Engineer: A phenylalanine sits on a target loop, beside a helix bearing leucines and glutamates. The target is 2-amino-4-hydroxy-6-hydroxymethyldihydropteridine pyrophosphokinase from Alphaproteobacteria: MKVILVGIGSNLRSSEGSLPKENCLEALRRLSLKQVRIISTSSFFESEPIPDVRQPWYINLVIAVKTNMPPLILMECLLAIELEMGRKRTFTNGPRVIDLDLLAYNNKILNDVGLIIPHPRMYERAFVLKPLAEIAPDWLHPSTGKHINQLIEDLKPNQIARAIR

The starting design is a three-helix minibinder: NAENMTPEERKMAAFQILEAALREYLRVRKETGSFGKALRAFREAFEDGLEAAGISTSKREKIIREYKEYKRKHQ

Here is the predicted structure of the unmutated complex.
Amino acid sequence: MKVILVGIGSNLRSSEGSLPKENCLEALRRLSLKQVRIISTSSFFESEPIPDVRQPWYINLVIAVKTNMPPLILMECLLAIELEMGRKRTFTNGPRVIDLDLLAYNNKILNDVGLIIPHPRMYERAFVLKPLAEIAPDWLHPSTGKHINQLIEDLKPNQIARAIR
Amino acid sequence: NAENMTPEERKMAAFQILEAALREYLRVRKETGSFGKALRAFREAFEDGLEAAGISTSKREKIIREYKEYKRKHQ
């Protein structure tokens, strides 16, 4: 099954004052304008930041998309959207108000130039796996063959990530 | 010159090259209003910068991923 998965997260207001959930929605709008078709969108989840629990909580979601962009081009597109949504007065050192991560690109496994797809640490995070399970409930990790349900069962305890209405 | 840099110095130079390319993206985006033109300008600036520093352009994806991890740690 061809599925391209993008993780989306925000825990800061934008410079224009928009809330984290609004930042996620704006990222979806910008992405849809770049010849990237959004096939499905998970619920929004709120999650406790790790490792620094003093930071504001995150709003997270996972989306499935379809695009003709190769993996590198899609990664660059995601980076450009993050940059455009960042604080305009800080060139590259300001805090990012949105995180867009390429999680998986079909069944592709890339380790040839230092790029690892699927994303090497996202399979350990409830704030990725729980929204992913909503939109790809039979997803198998391409490297390990583990089913998404097994990955969720294997999560370390005390990770708070829950759907919001 | 990459031949005279430690691995850590080379990594930080690659990050500086990426940041300069991101600034070029923003400049072209503002000037033209075009995502496509800005993305091409970004890619060209990134590739040209890496080549000038003697860093393989085959490492672009690695550099981008490492840069995002670096920025998260120092955010």

Analyst: Every structure and verdict here comes from computation, with no assay behind it. Each variant is compared with the incumbent, the best design so far.

Engineer: Take binder leucine 26 to isoleucine with arginine 65 to methionine. Leu26 touches target Leu83; Arg65 touches Met75 and hydrogen-bonds to His119 and the Ile116 backbone. Is the effect on affinity positive, negative or null?

Analyst: Negative, as predicted. Ile26 keeps Leu83, while Met65 only rests against His119. Lost hydrogen bonds may matter, but this pair cannot apportion blame.

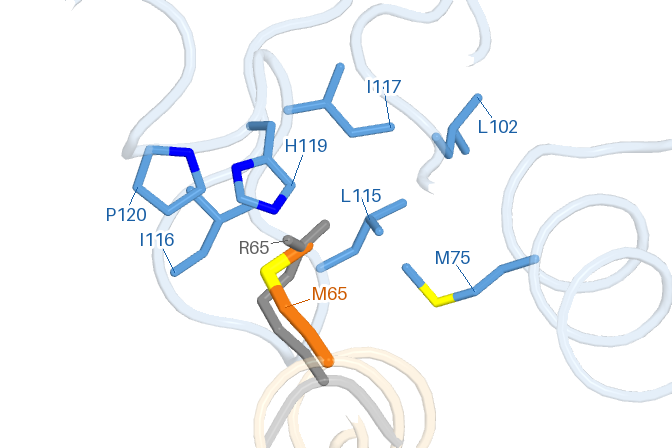
Arginine 65 to methionine near Met75, Ile116 and His119, with the old side chain gray, the new orange and target residues blue. In every panel, a dashed line is a polar contact in that particular model; a bond that most other predictions lack is treated as absent in the text.

Engineer: Binder Lys71, in the third helix, hydrogen-bonds to the target's Thr92 backbone. Should I prioritize lysine 71 to glutamate?

Analyst: No particular reason; predicted binding is about unchanged. New salt bridges to target Arg87 and Arg96 perhaps just offset the lost bond.

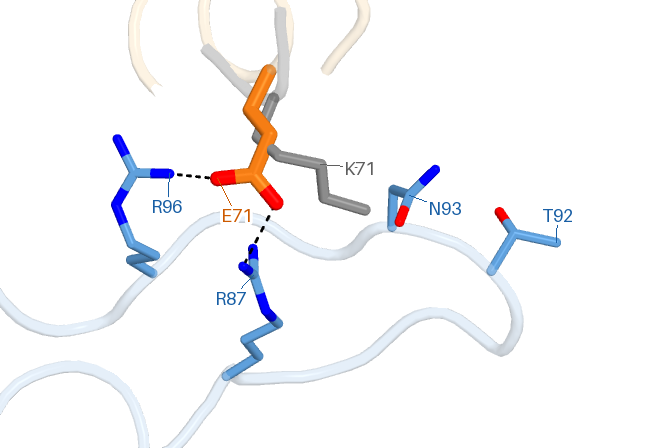
Lysine 71 to glutamate near Arg87, Thr92 and Arg96.

Engineer: Binder Leu18 grazes target Leu79. Leucine 18 to proline would impair recognition. True?

Analyst: True, severely, in the prediction. No reliable placement emerges, probably because proline disrupts the first helix.

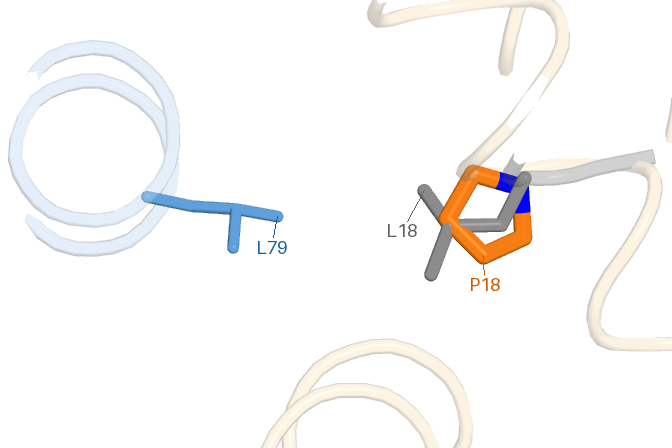
Leucine 18 to proline near Leu79.

Engineer: Binder Arg72 pairs with target Asp101 but lies near the like-charged Arg96. What does arginine 72 to leucine do to affinity?

Analyst: The predicted effect is strongly negative, leaving the complex uncertain. A hydrophobic side chain may suit these charged surroundings poorly.

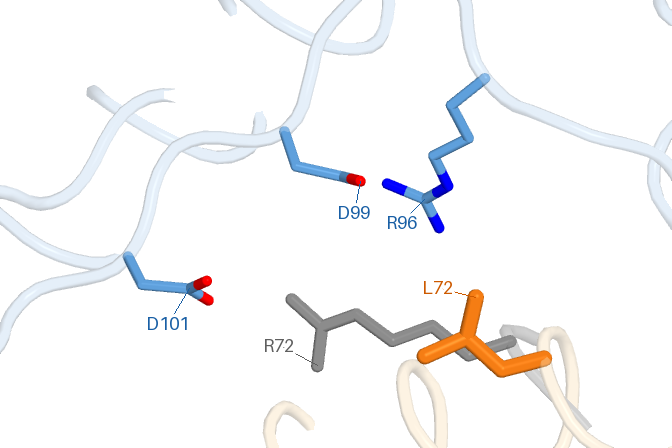
Arginine 72 to leucine near Arg96 and Asp101.

Engineer: Binder Leu22 lies against target Leu79 and Leu83. Is leucine 22 to isoleucine a priority?

Analyst: No; predicted binding falls sharply, without a dependable arrangement. Isoleucine branches closer to the backbone, which may spoil the fit between helices.

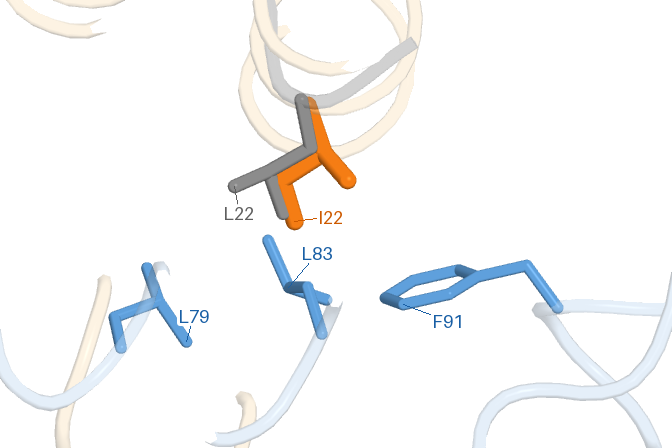
Leucine 22 to isoleucine near Leu79, Leu83 and Phe91.

Engineer: Binder Arg43 touches target Ile73 and forms a salt bridge with Glu76. Would arginine 43 to proline impair recognition?

Analyst: Yes, greatly, by prediction. The binder finds no clear position; proline, lacking a backbone hydrogen-bond donor, likely distorts the second helix.

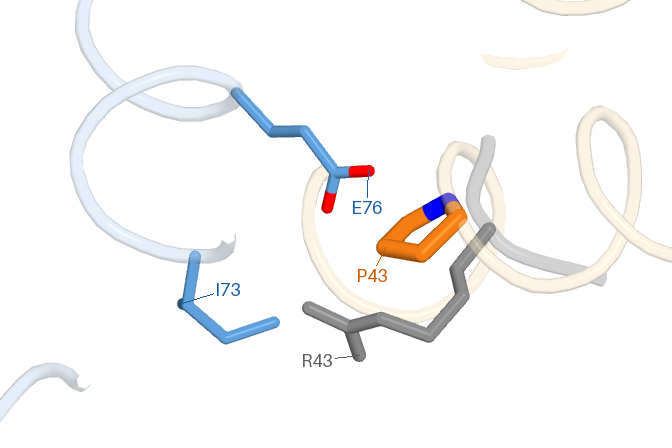
Arginine 43 to proline near Ile73 and Glu76.

Engineer: Now binder leucine 26 to isoleucine alone, against target Leu83. Positive, negative or null?

Analyst: Negative for predicted affinity, so this mutation could account for the earlier pair's decline. Ile26 keeps Leu83 and adds Phe91, while binder Lys71 loses its Thr92 bond. These contacts offer no clear explanation.

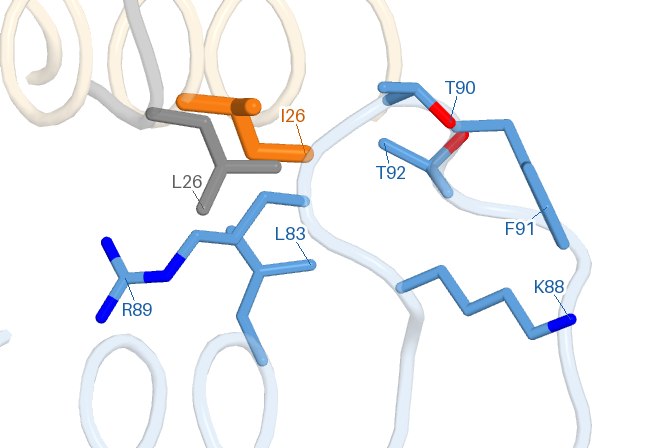
Leucine 26 to isoleucine near Leu83, Phe91 and Thr92.

Engineer: Binder Lys62 touches target Val113 and Gly114; binder Tyr67 has no consistent partner. Should I prioritize lysine 62 to methionine with tyrosine 67 to threonine?

Analyst: No; expected binding drops steeply, and the docking is unresolved. Losing a charge or an aromatic support within the binder could be responsible.

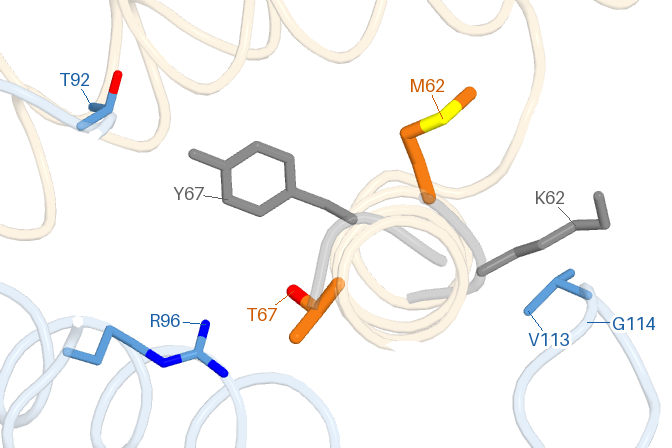
Lysine 62 to methionine and tyrosine 67 to threonine, overlaid on the earlier pose near Thr92, Arg96, Val113 and Gly114.

Engineer: Binder Tyr25 covers target Ala80, Leu83 and Glu84, hydrogen-bonding to the last. Arg65 holds Met75, Ile116 and His119. Tyrosine 25 to tryptophan with arginine 65 to leucine would impair recognition. True?

Analyst: True; modelled recognition suffers badly, with no trustworthy complex. Tryptophan may be too bulky, or leucine may miss arginine's hydrogen bonds.

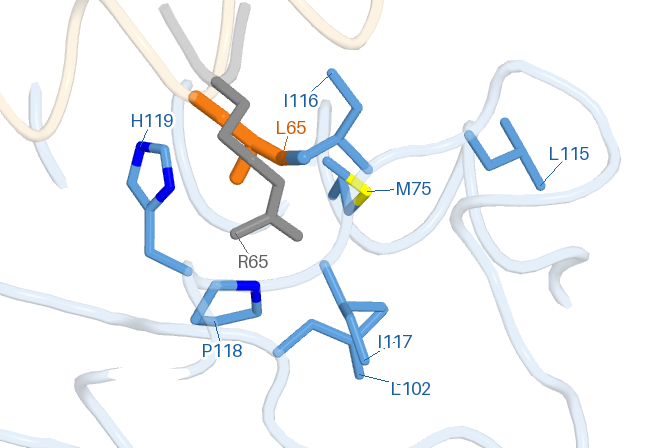
Arginine 65 to leucine near Met75, Ile116 and His119.

Engineer: In the binder's second helix, Phe35 touches target Lys34 and Cys77, and Phe42 touches Glu76. How do phenylalanine 35 to leucine and phenylalanine 42 to tyrosine together affect affinity?

Analyst: Very negatively, in the model, which cannot settle the binder's position. Either the smaller side chain or the added hydroxyl might upset packing.

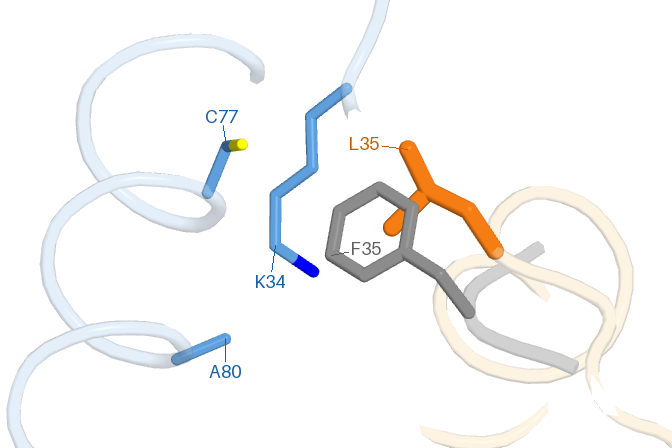
Phenylalanine 35 to leucine near Lys34, Cys77 and Ala80.

Engineer: Binder Leu39 also rests on target Glu76. Should leucine 39 to tyrosine go high on my list?

Analyst: No; predicted binding falls far, and no convincing orientation remains. The ring probably crowds the target helix.

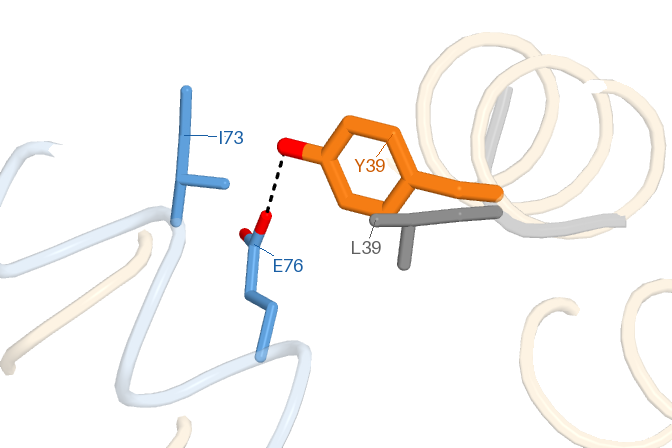
Leucine 39 to tyrosine near Ile73 and Glu76.

Engineer: Consider binder tyrosine 25 to phenylalanine with arginine 72 to serine. Tyr25 hydrogen-bonds to target Glu84, and Arg72 pairs with Asp101 beside Arg96. They would impair recognition. True?

Analyst: Not true; predicted recognition improves, making this the incumbent. Phe25 still covers Ala80, Leu83 and Glu84, while Ser72 only brushes Arg96. Binder Phe35 gains Ala80 and Ile81, and binder Glu19 reaches Phe91. Better packing or relieved repulsion may help, but neither mutation is isolated.

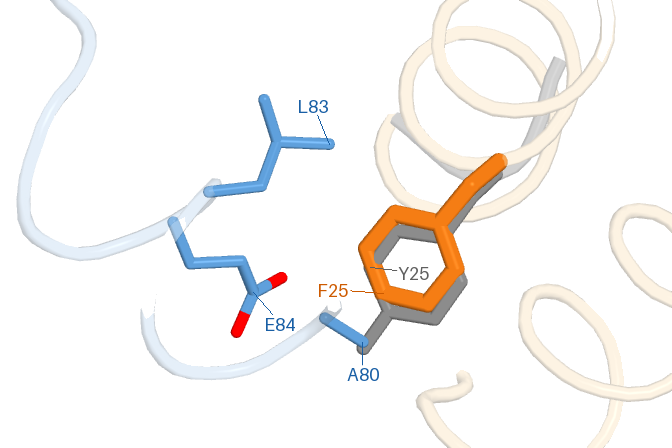
Tyrosine 25 to phenylalanine near Ala80, Leu83 and Glu84.

Engineer: On this incumbent, binder Leu26 still touches target Leu83. What is the effect of leucine 26 to isoleucine here?

Analyst: Strongly negative for computed affinity, with no credible complex. Every isoleucine variant here fares worse, suggesting that leucine's shape or helix preference matters.

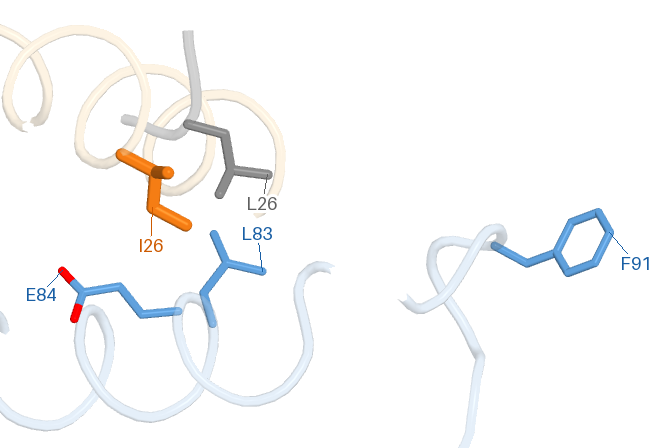
Leucine 26 to isoleucine near Leu83, Glu84 and Phe91.

Engineer: Binder Arg29 lies along target Glu84 in a salt bridge. Should I prioritize arginine 29 to asparagine?

Analyst: No; predicted binding falls substantially. Asn29 hydrogen-bonds to Glu84, but the new Phe91 and Ile81 contacts vanish. A short, neutral amide apparently cannot replace arginine's reach and charge.

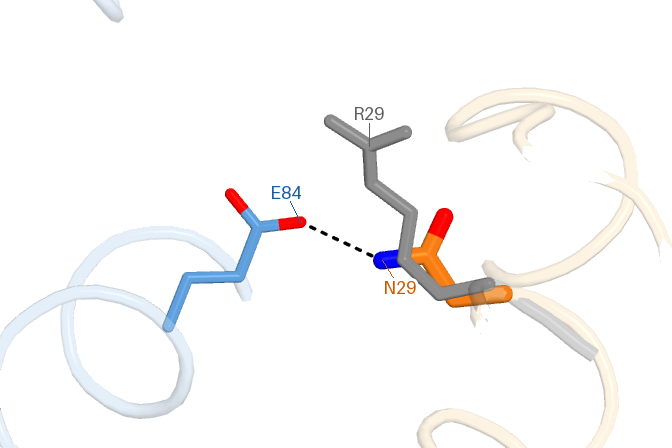
Arginine 29 to asparagine near Glu84.

Engineer: Binder Lys68 bridges target Glu82 and Asp101 and hydrogen-bonds to the Leu100 backbone. Lysine 68 to histidine would impair recognition. True?

Analyst: True, and heavily; the prediction yields no secure placement. Histidine, shorter and mostly neutral, probably cannot satisfy both acids.

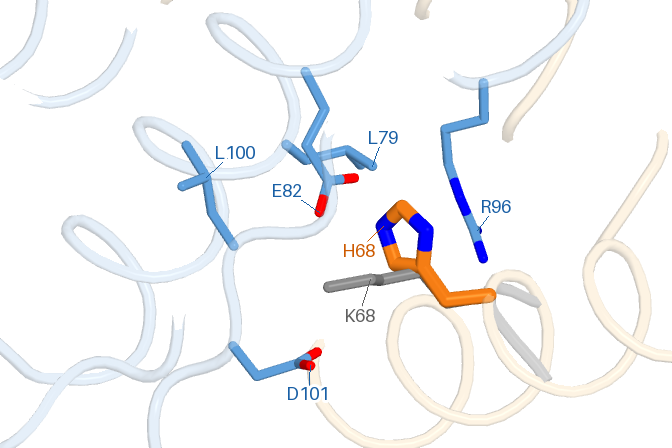
Lysine 68 to histidine, overlaid on the earlier pose near Glu82, Leu100 and Asp101.

Engineer: Binder Arg43 touches target Ile73 and pairs with Glu76. Is arginine 43 to glutamine positive, negative or null?

Analyst: Positive for predicted affinity, and it joins the incumbent. Gln43 lies against Glu76 and hydrogen-bonds to it, while binder Arg65 loses several contacts. Helix-friendly glutamine evidently suffices, though the contacts leave the gain unexplained.

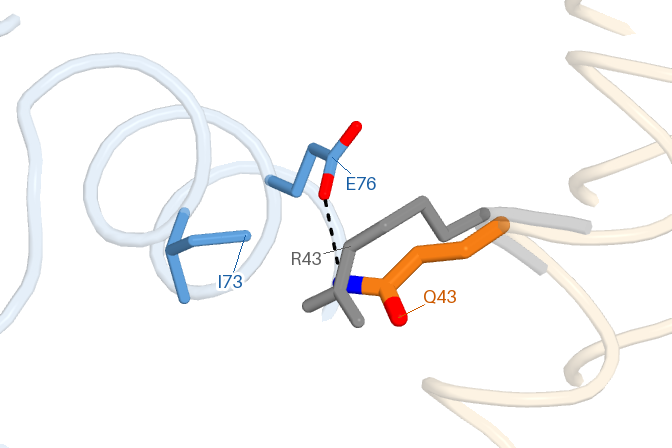
Arginine 43 to glutamine near Ile73 and Glu76.

Engineer: Binder Arg60 touches target Leu72; Glu61 touches Leu72 and Met75 and hydrogen-bonds to the Leu72 backbone. Should I prioritize arginine 60 to glutamate with glutamate 61 to isoleucine?

Analyst: No particular reason; expected binding holds about level, so the incumbent stays. Ile61 meets Leu72, Met75 and Leu115, while Glu60 keeps Leu72 but approaches the like-charged Glu76. The effects might cancel.

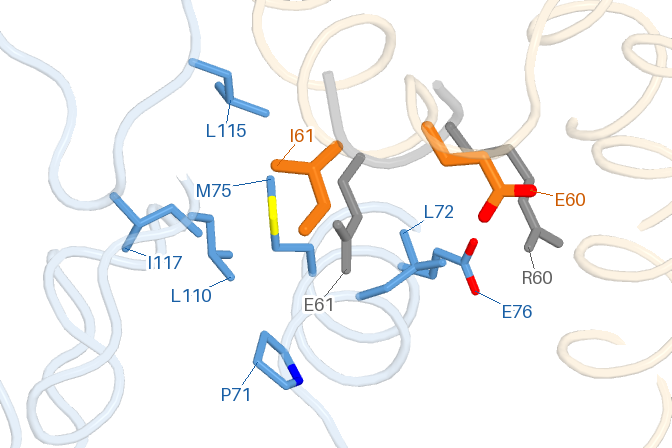
Arginine 60 to glutamate and glutamate 61 to isoleucine near Leu72, Met75, Glu76 and Leu115.

Engineer: Binder glutamate 61 to isoleucine alone, beside target Leu72 and Met75, would impair recognition. True?

Analyst: Not true; predicted recognition improves greatly, giving a new incumbent. Ile61 nestles among Pro71, Leu72, Met75, Leu110 and Ile116, and binder Lys59 and Lys62 engage target Asp112. This hydrophobic patch likely prefers isoleucine to a charge, a benefit Glu60 seemingly masks.

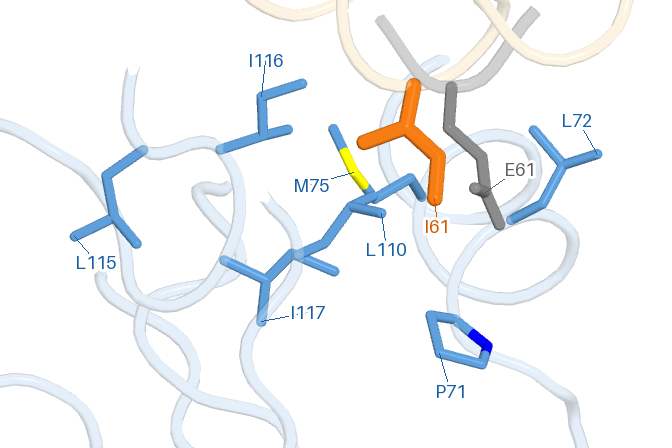
Glutamate 61 to isoleucine near Pro71, Leu72, Met75, Leu110 and Ile116.

Engineer: Binder Phe25 covers target Ala80, Leu83 and Glu84; Tyr67 skims Thr90 and Phe91. What do phenylalanine 25 to serine and tyrosine 67 to histidine together do to affinity?

Analyst: The predicted effect is strongly negative, with no well-defined complex. Serine probably leaves a gap, although histidine may contribute.

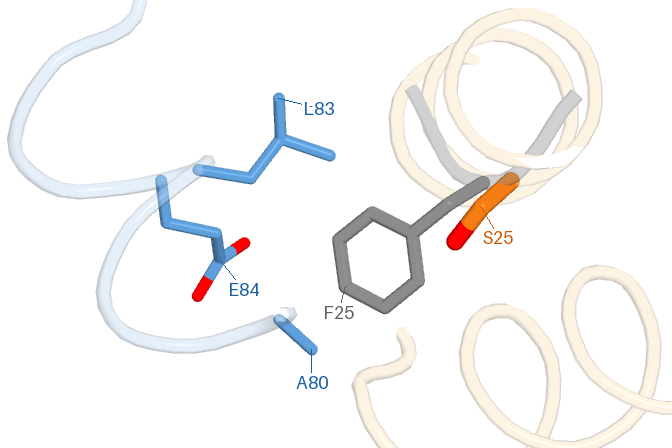
Phenylalanine 25 to serine, overlaid on the earlier pose near Ala80, Leu83 and Glu84.

Engineer: Which design comes out best?

Analyst: The one carrying Phe25, Gln43, Ile61 and Ser72, with a confident interface and far better predicted binding than the start: NAENMTPEERKMAAFQILEAALREFLRVRKETGSFGKALRAFQEAFEDGLEAAGISTSKRIKIIREYKEYKSKHQ

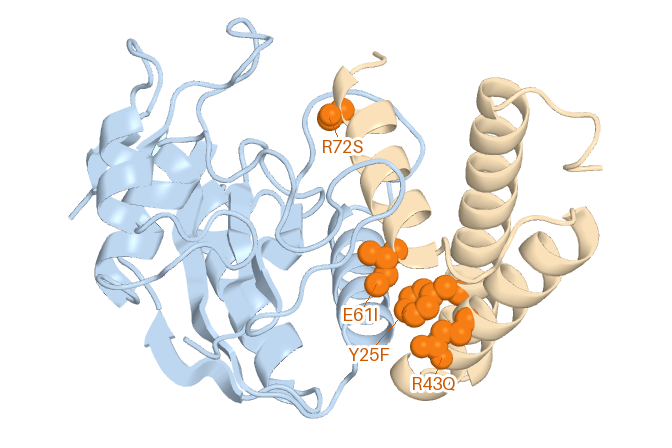
The final complex, target pale blue and binder pale orange, with mutated side chains as orange spheres.

Engineer: What does this target want from a binder?

Analyst: The predictions favor hydrophobic cover along its helix: binder leucines at 22, 26 and 39, phenylalanine at 25, and isoleucine at 61 in the patch around target Met75. They also favor binder Arg29 against target Glu84, Lys68 between Glu82 and Asp101, and Gln43 at Glu76. Keeping binder Phe35, Phe42, Lys62, Arg65 and Tyr67, and adopting Ser72, rests on paired mutations only. In the binder, they disfavor helical prolines, isoleucine at 22 or 26, tyrosine at 39, leucine at 72 and, alongside Ile61, glutamate at 60.